An arginine on a helix of ribosome-binding factor A from Alphaproteobacteria reached into the site studied here, where it met tyrosine and glutamate side chains of an 81-residue minibinder. The structures were predicted and every statement about binding was inferred from them; nothing was measured.

Target sequence: MNEKKQPSNRQLKIGQQIRFLISNFFIKEDFVFENFDSKNLTVVDVVLSPDLKIAKIFVITNSFDTNKLLINELNNKSKLIQKKIALNLTSKFTPKLKFFFDNSFEYSDKINNILETINR

Starting binder sequence: SNYFEGKSPDEIELARFVAYRLPFIKDEGFKEKIFKKISKLPDKLIDVMIEMTEEEIKNVPNNVEKYKKLLSKLKKIKENQ

This is the structural model for those sequences.
Amino acid sequence: MNEKKQPSNRQLKIGQQIRFLISNFFIKEDFVFENFDSKNLTVVDVVLSPDLKIAKIFVITNSFDTNKLLINELNNKSKLIQKKIALNLTSKFTPKLKFFFDNSFEYSDKINNILETINR
Amino acid sequence: SNYFEGKSPDEIELARFVAYRLPFIKDEGFKEKIFKKISKLPDKLIDVMIEMTEEEIKNVPNNVEKYKKLLSKLKKIKENQ
């Protein structure tokens, strides 16, 4: 019984819905930020907690200036973004949002190990 | 749209990495090594990656060319199996 390794279908489905919604909000610039243009952000993944109460939103940018001000601004608007998500979901409950920069370097060893263990 | 049904947590994590993150990795040498290893995966897992990438092209409004590049590579790998 390893909940970290086996997300429920509901976690995955809601995560995908949130990912698509936020990506559209950012390209349409539904939210204005002081230090960056949201259409230059890419939402690469959304990971829900098992109880569906928290959504971790992983983002990347084309800018070399990945800084803490950008993530702070995203998280400062997290409640506003959550409210807009709630208008677009049929669910009674919308998770709280927490934004992070995605770090693909942390995945390379893990992904290589997975690839070597999966047989064809 | 339940393409993860019957897949292990490791298979799900791999498919999410390939479909969601791999198009944005700049290290071309790393990406080429990953594609070589993908070519050894079960056909049905590659199908999941293709379906996920097609869903990205359909629903996400930007970076379509990066996803189309990935889709082309995955389809070519599957054809050569």

That arginine, target Arg19, shared its helix with Leu12, Gln16 and Phe20. The site also took in a strand bearing Val44 and Asp45, and a C-terminal helix with a hydrophobic stripe of Ile111, Ile114, Leu115 and Ile118. The binder's first helix reached all of these regions. Each design was made from the parent sequence, meaning the best one found up to that point.

The design combining F4Y, P42E and E56Q was predicted to bind about as well as the parent sequence. Binder Tyr4, in the N-terminal loop, rested on target Leu12 as phenylalanine had, while loop position 42 gave up only a marginal contact with target Ile118. In the third helix, Gln56 replaced a salt bridge to target Arg19 with a hydrogen bond, suggesting that a neutral polar partner could serve there. The parent sequence was retained.

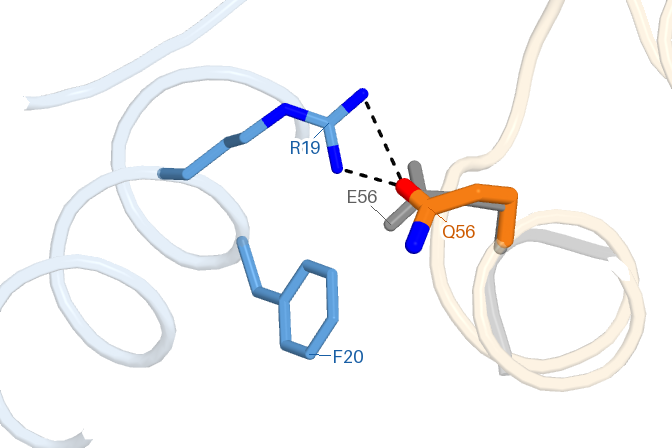
E56Q near target Arg19 and Phe20, with the old side chain in gray, the new one in orange and target residues in blue. In every panel, a dashed line is a polar contact in that particular model; the text follows the consensus of the predictions, so the two can differ.

With D10R and Y20V, both in the first helix, predicted binding suffered. Binder Arg10 added hydrogen bonds to target Gln6 and Thr117, and Val20 lay against target Arg19 and Val44 but no longer Asp45. The hydrogen bonds from binder Arg16 and Tyr67 disappeared. The tyrosine at position 20 may have supported this polar network, although its effect was not isolated.

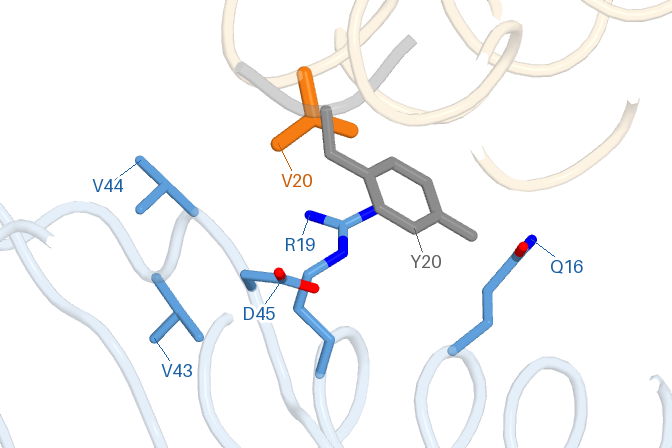
Y20V near target Gln16, Arg19, Val44 and Asp45.

The substitutions I25P, L45F and N59R loosened the binder's modelled hold on the target. Loop residue Pro25 lost the contact isoleucine had made with target Ser104. In the third helix, Phe45 and Arg59 still met target Ile118 and Phe20, respectively, but the following loop, binder Val60 to Asn62, lost contacts with target Phe20 and Ile27.

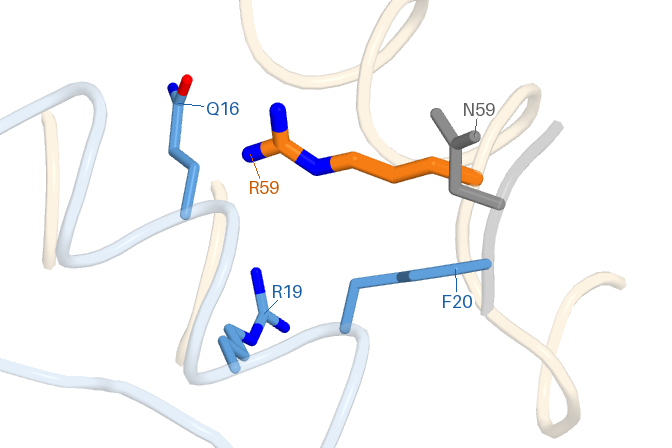
N59R near target Gln16, Arg19 and Phe20.

Together, P9Q, R21K and E56N seemed to do little to predicted binding and were not kept. In the first helix, Gln9 only grazed target Gln6. Binder Lys21 preserved arginine's salt bridge to target Asp102 and its contact with Val44, but not those with Asp45 and Tyr107. Binder Asn56 hydrogen-bonded to target Arg19, and new bonds from binder Asn62 to the target backbone may have offset the losses.

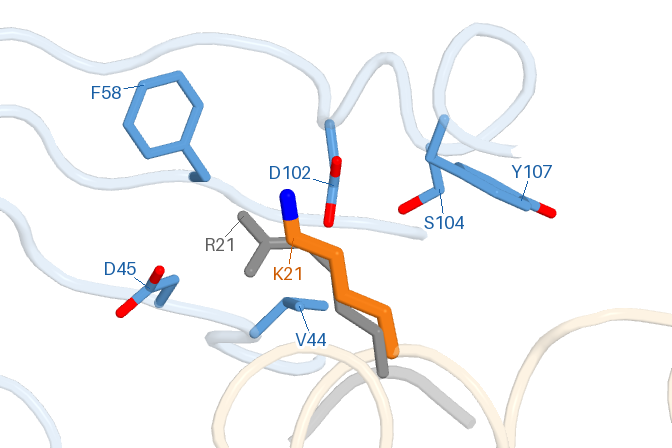
R21K near target Val44, Asp45, Asp102 and Tyr107.

When R16E and Y20F were made, binding was expected to be far poorer. The binder could not be placed reliably, so its new contacts were unknown. In the parent sequence, Arg16 had formed a salt bridge with target Asp45 and a hydrogen bond to the Val46 backbone. A glutamate would plausibly repel that aspartate, though removal of the binder's Tyr20 hydroxyl could also have contributed.

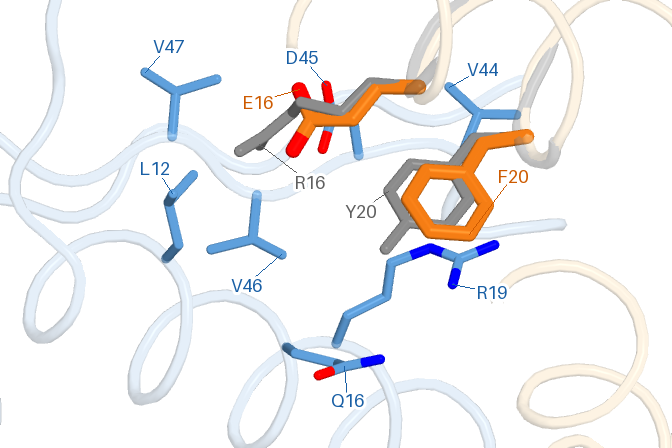
R16E and Y20F overlaid on the parent pose, near target Arg19, Asp45 and Val46.

Carrying F17R alone, the binder was predicted to engage the target less readily. Phe17, in its first helix, had nestled against target Tyr107 and Ile111, whereas arginine merely brushed Ile114. The salt bridge from binder Glu13 to target Lys110 also broke. A charged group appeared ill suited to this largely hydrophobic patch.

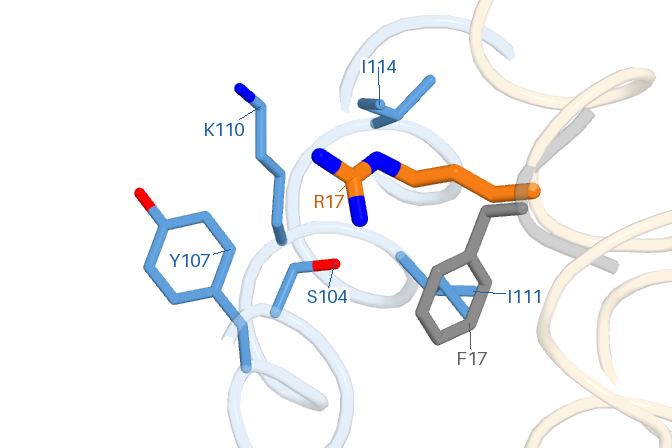
F17R near target Tyr107, Lys110, Ile111 and Ile114.

K40E with Y67F was probably a neutral change, according to the prediction, and was not carried forward. Glu40, in the second helix, came just within reach of target Asn119 and Arg120, where lysine had made no stable contact. Phe67, in the fourth, lacked the hydroxyl that had bonded to target Arg19, while binder Glu55 gained a hydrogen bond to target Gln16.

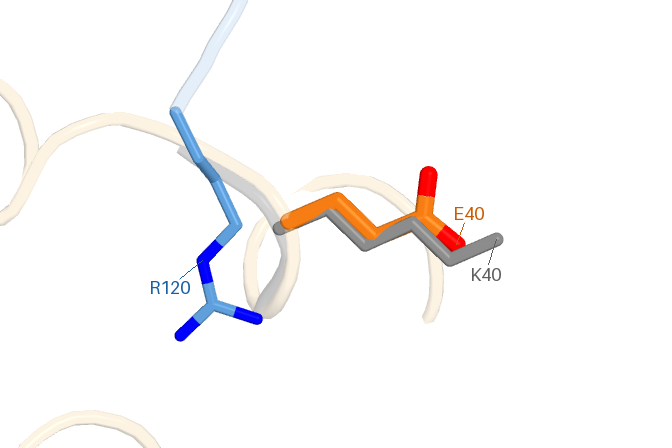
K40E near target Arg120.

In the case of P61S and N63Y, computed binding suffered severely, and no dependable placement was obtained. Both positions lay in the loop after the binder's third helix, where Pro61 had sat against target Ser23, Asn24 and Ile27, and Asn63 had hydrogen-bonded to target Thr42. Losing proline's rigidity, adding a bulky ring, or both may have spoiled this fit.

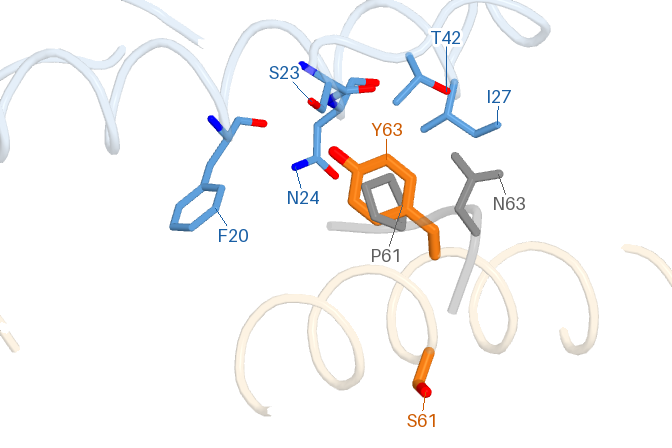
P61S and N63Y overlaid on the parent pose, near target Ser23, Asn24, Ile27 and Thr42.

The predicted effect of F17Y and R21M was a looser hold. Binder Tyr17 kept target Ile111 and bonded to the Glu106 backbone, but left Tyr107. Binder Met21 retained contact with target Val44, yet could not reproduce arginine's salt bridges to Asp45 and Asp102. Leaving those acids without this partner was a plausible cost, inseparable here from that of the tyrosine.

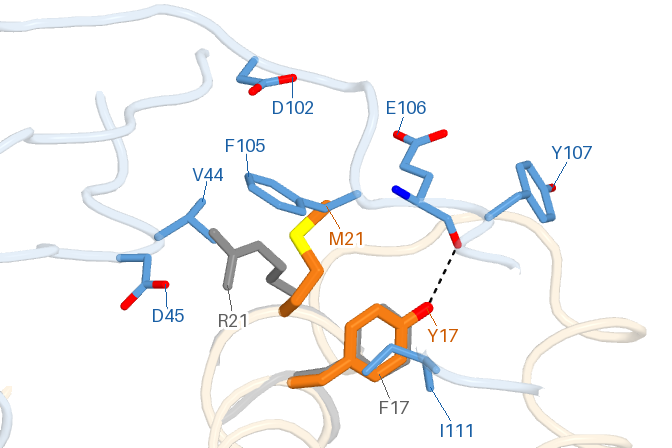
F17Y and R21M near target Val44, Asp45, Asp102, Glu106 and Ile111.

The pair F4W and F30Y seemed to help predicted binding, and this design became the parent sequence. Binder Trp4 lay on target Leu12, as phenylalanine had. Tyr30, in the second helix, only skimmed target Ser108 and Ile111, whereas Phe30 had rested on Ser108. The larger indole may have covered more surface, but the contacts did not clearly explain the gain.

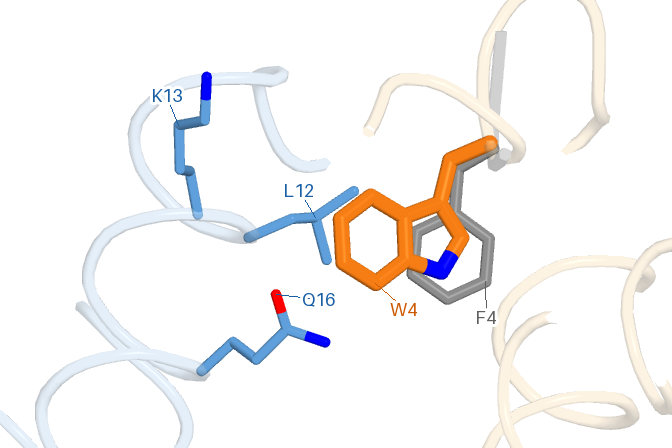
F4W near target Leu12, Lys13 and Gln16.

Once Y30S and P42W were introduced, modelled binding was much poorer. Neither new residue contacted the target consistently, and their predecessors had done so only lightly. Losses appeared elsewhere, between binder Leu14, Val60 and Pro61 and target Leu115, Phe20 and Asn24, respectively. Such scattered effects suggested a shift in the binder's fold or seating.

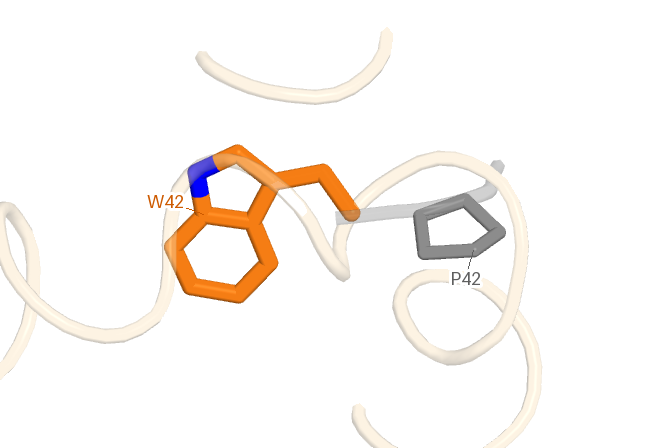
P42W, with the parent binder overlaid on the new pose and no target residue close enough to draw.

Bearing I12M and E13A in its first helix, the binder was expected to bind less readily. Met12 made weaker contact with target Leu12 than isoleucine had, and Ala13 lost the salt bridge to target Lys110 and most of the contact with Ile114. Binder Arg21 also lost its hydrogen bond to target Tyr107. Wider contacts by binder Trp4 apparently did not compensate.

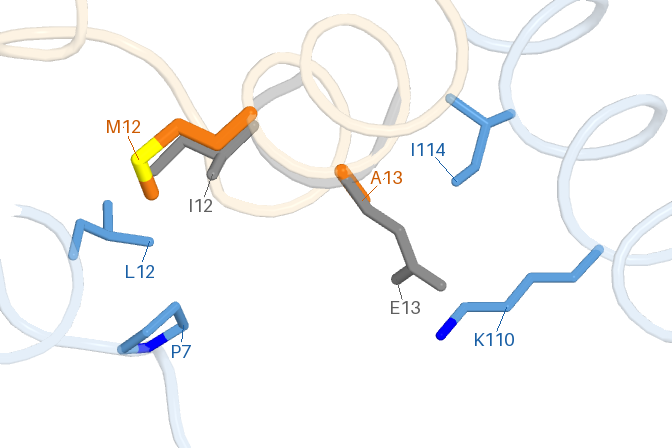
I12M and E13A near target Pro7, Leu12, Lys110 and Ile114.

N59Y alone gave what was predicted to be a better binder, and it entered the parent sequence. Like asparagine, the tyrosine at the end of the third helix lay against target Phe20, presumably offering that ring a broader aromatic surface. Binder Ile12 also gained contact with target Pro7, and binder Glu56 settled against target Arg19.

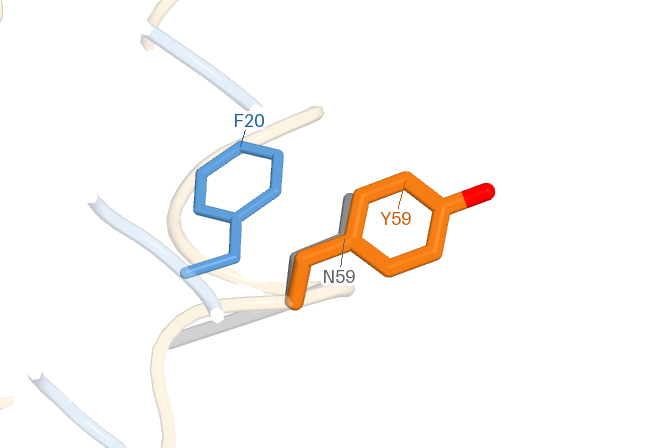
N59Y near target Phe20.

With P9S and E56D, computed binding improved, and both were carried forward. Binder Ser9 made only glancing contact with target Lys4, Lys5 and Gln6, which proline had pressed against. The shorter Asp56 kept the salt bridge to target Arg19. New hydrogen bonds joined the binder's Tyr59 backbone to target Asn24 and binder Asn62 to the target's Leu41 backbone, perhaps reflecting a closer fit around that loop.

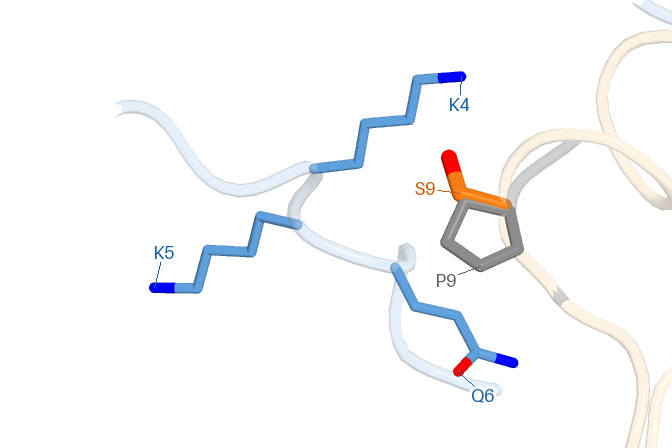
P9S near target Lys4, Lys5 and Gln6.

The substitutions F17A, E55D and Y59N tightened the predicted hold and defined a new parent sequence. Binder Ala17 met target Phe105 and Ile111 instead of Tyr107 and Ile111, and binder Asp10 and Leu14 reached target Ile118. The small side chain may have let the target helix settle differently. In the third helix, Asp55 lost glutamate's hydrogen bond to target Gln16, while the restored Asn59 kept the contacts with target Phe20 and Asn24. No single substitution could be credited.

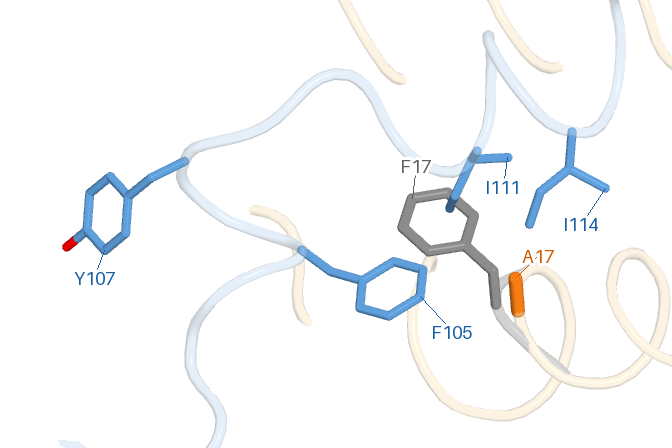
F17A near target Phe105, Tyr107, Ile111 and Ile114.

Combining R21A, L22I and Y67H seemed to hurt predicted binding greatly. Binder Ala21 touched target Tyr107 but surrendered the salt bridge and backbone hydrogen bond to Asp102, along with contacts to Val44 and Phe105. Its neighbor Ile22 still met target Ile111, and binder His67 lost the bond to target Arg19. Since Y67F had been tolerated earlier, the loss of binder Arg21 was the likeliest cause, though it was not tested alone.

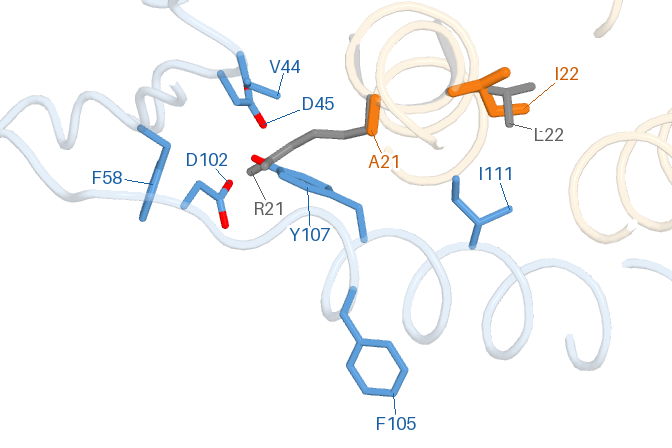
R21A and L22I near target Val44, Asp102, Phe105, Tyr107 and Ile111.

When L41N was made, binding was predicted to be far poorer. Leu41, in the loop after the binder's second helix, had covered target Leu115; asparagine left it and scarcely reached Asn119. Binder Ala17 also lost target Phe105, although binder Arg21 regained a salt bridge to target Asp45. A polar amide was probably a poor replacement beside the hydrophobic stripe.

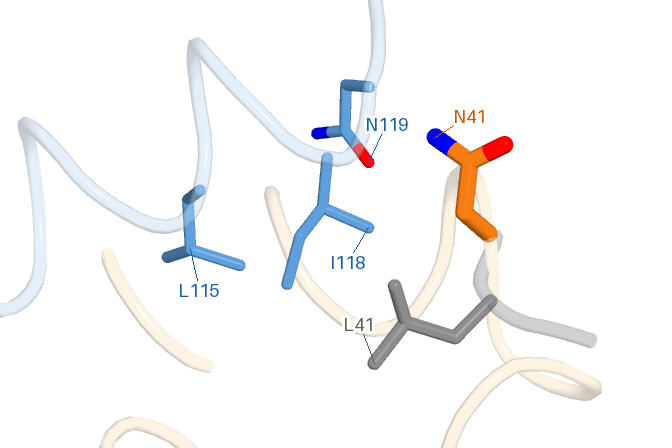
L41N near target Leu115, Ile118 and Asn119.

With E13R in place, the modelled binder bound less readily. Arg13 stayed against target Ile114 but lost the salt bridge that glutamate made to target Lys4 in this parent sequence, and binder Lys26 lost its contacts with target Glu106. Reversing the charge near a target lysine probably replaced attraction with repulsion.

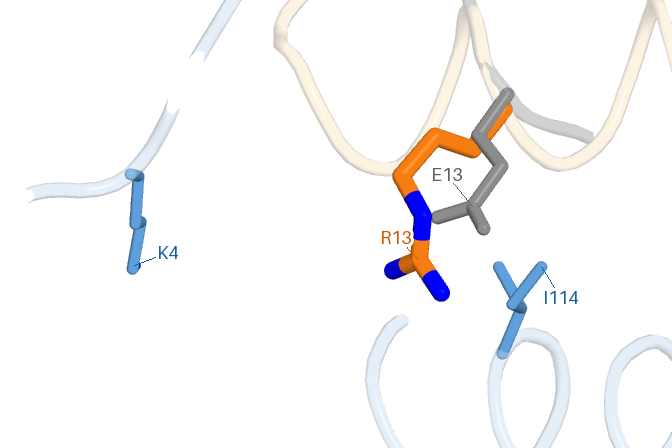
E13R near target Lys4 and Ile114.

The best design overall was therefore the one produced by F17A, E55D and Y59N. It differed from the start by F4W, P9S, F17A, F30Y, E55D and E56D, position 59 having returned to asparagine. It was predicted to bind far better than the starting binder, with a confidently modelled interface.

Final binder sequence: SNYWEGKSSDEIELARAVAYRLPFIKDEGYKEKIFKKISKLPDKLIDVMIEMTEDDIKNVPNNVEKYKKLLSKLKKIKENQ

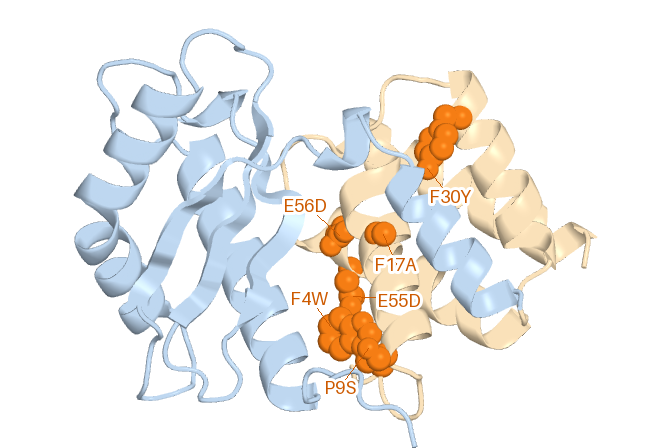
The final complex, with the target in pale blue, the binder in pale orange and side chains that differ from the start as orange spheres.

Overall, the predictions favored a binder that matched the target's charges. Positive side chains at binder positions 16 and 21 faced target Asp45 and Asp102, with lysine tolerated at 21, and glutamate at 13 faced a target lysine. Binder position 56 offered an acid or amide to target Arg19, with aspartate in the best design. The target's hydrophobic stripe was covered by binder Leu14, Leu22, Ile34 and Leu41, the last supported by a single substitution. The best design also placed tryptophan at 4 against target Leu12 and alanine at 17 against target Phe105 and Ile111, and it preserved binder Tyr20, Pro61, Asn63 and a ring at 30, although the evidence for these came from combined substitutions. Either tyrosine or asparagine at 59 could accompany target Phe20, tyrosine being favored in the one direct comparison. The predictions argued most directly against arginine at binder positions 13 or 17 and asparagine at 41, and they also disfavored designs that removed the positive charge at 16 or 21 or replaced Pro61 and Asn63 together.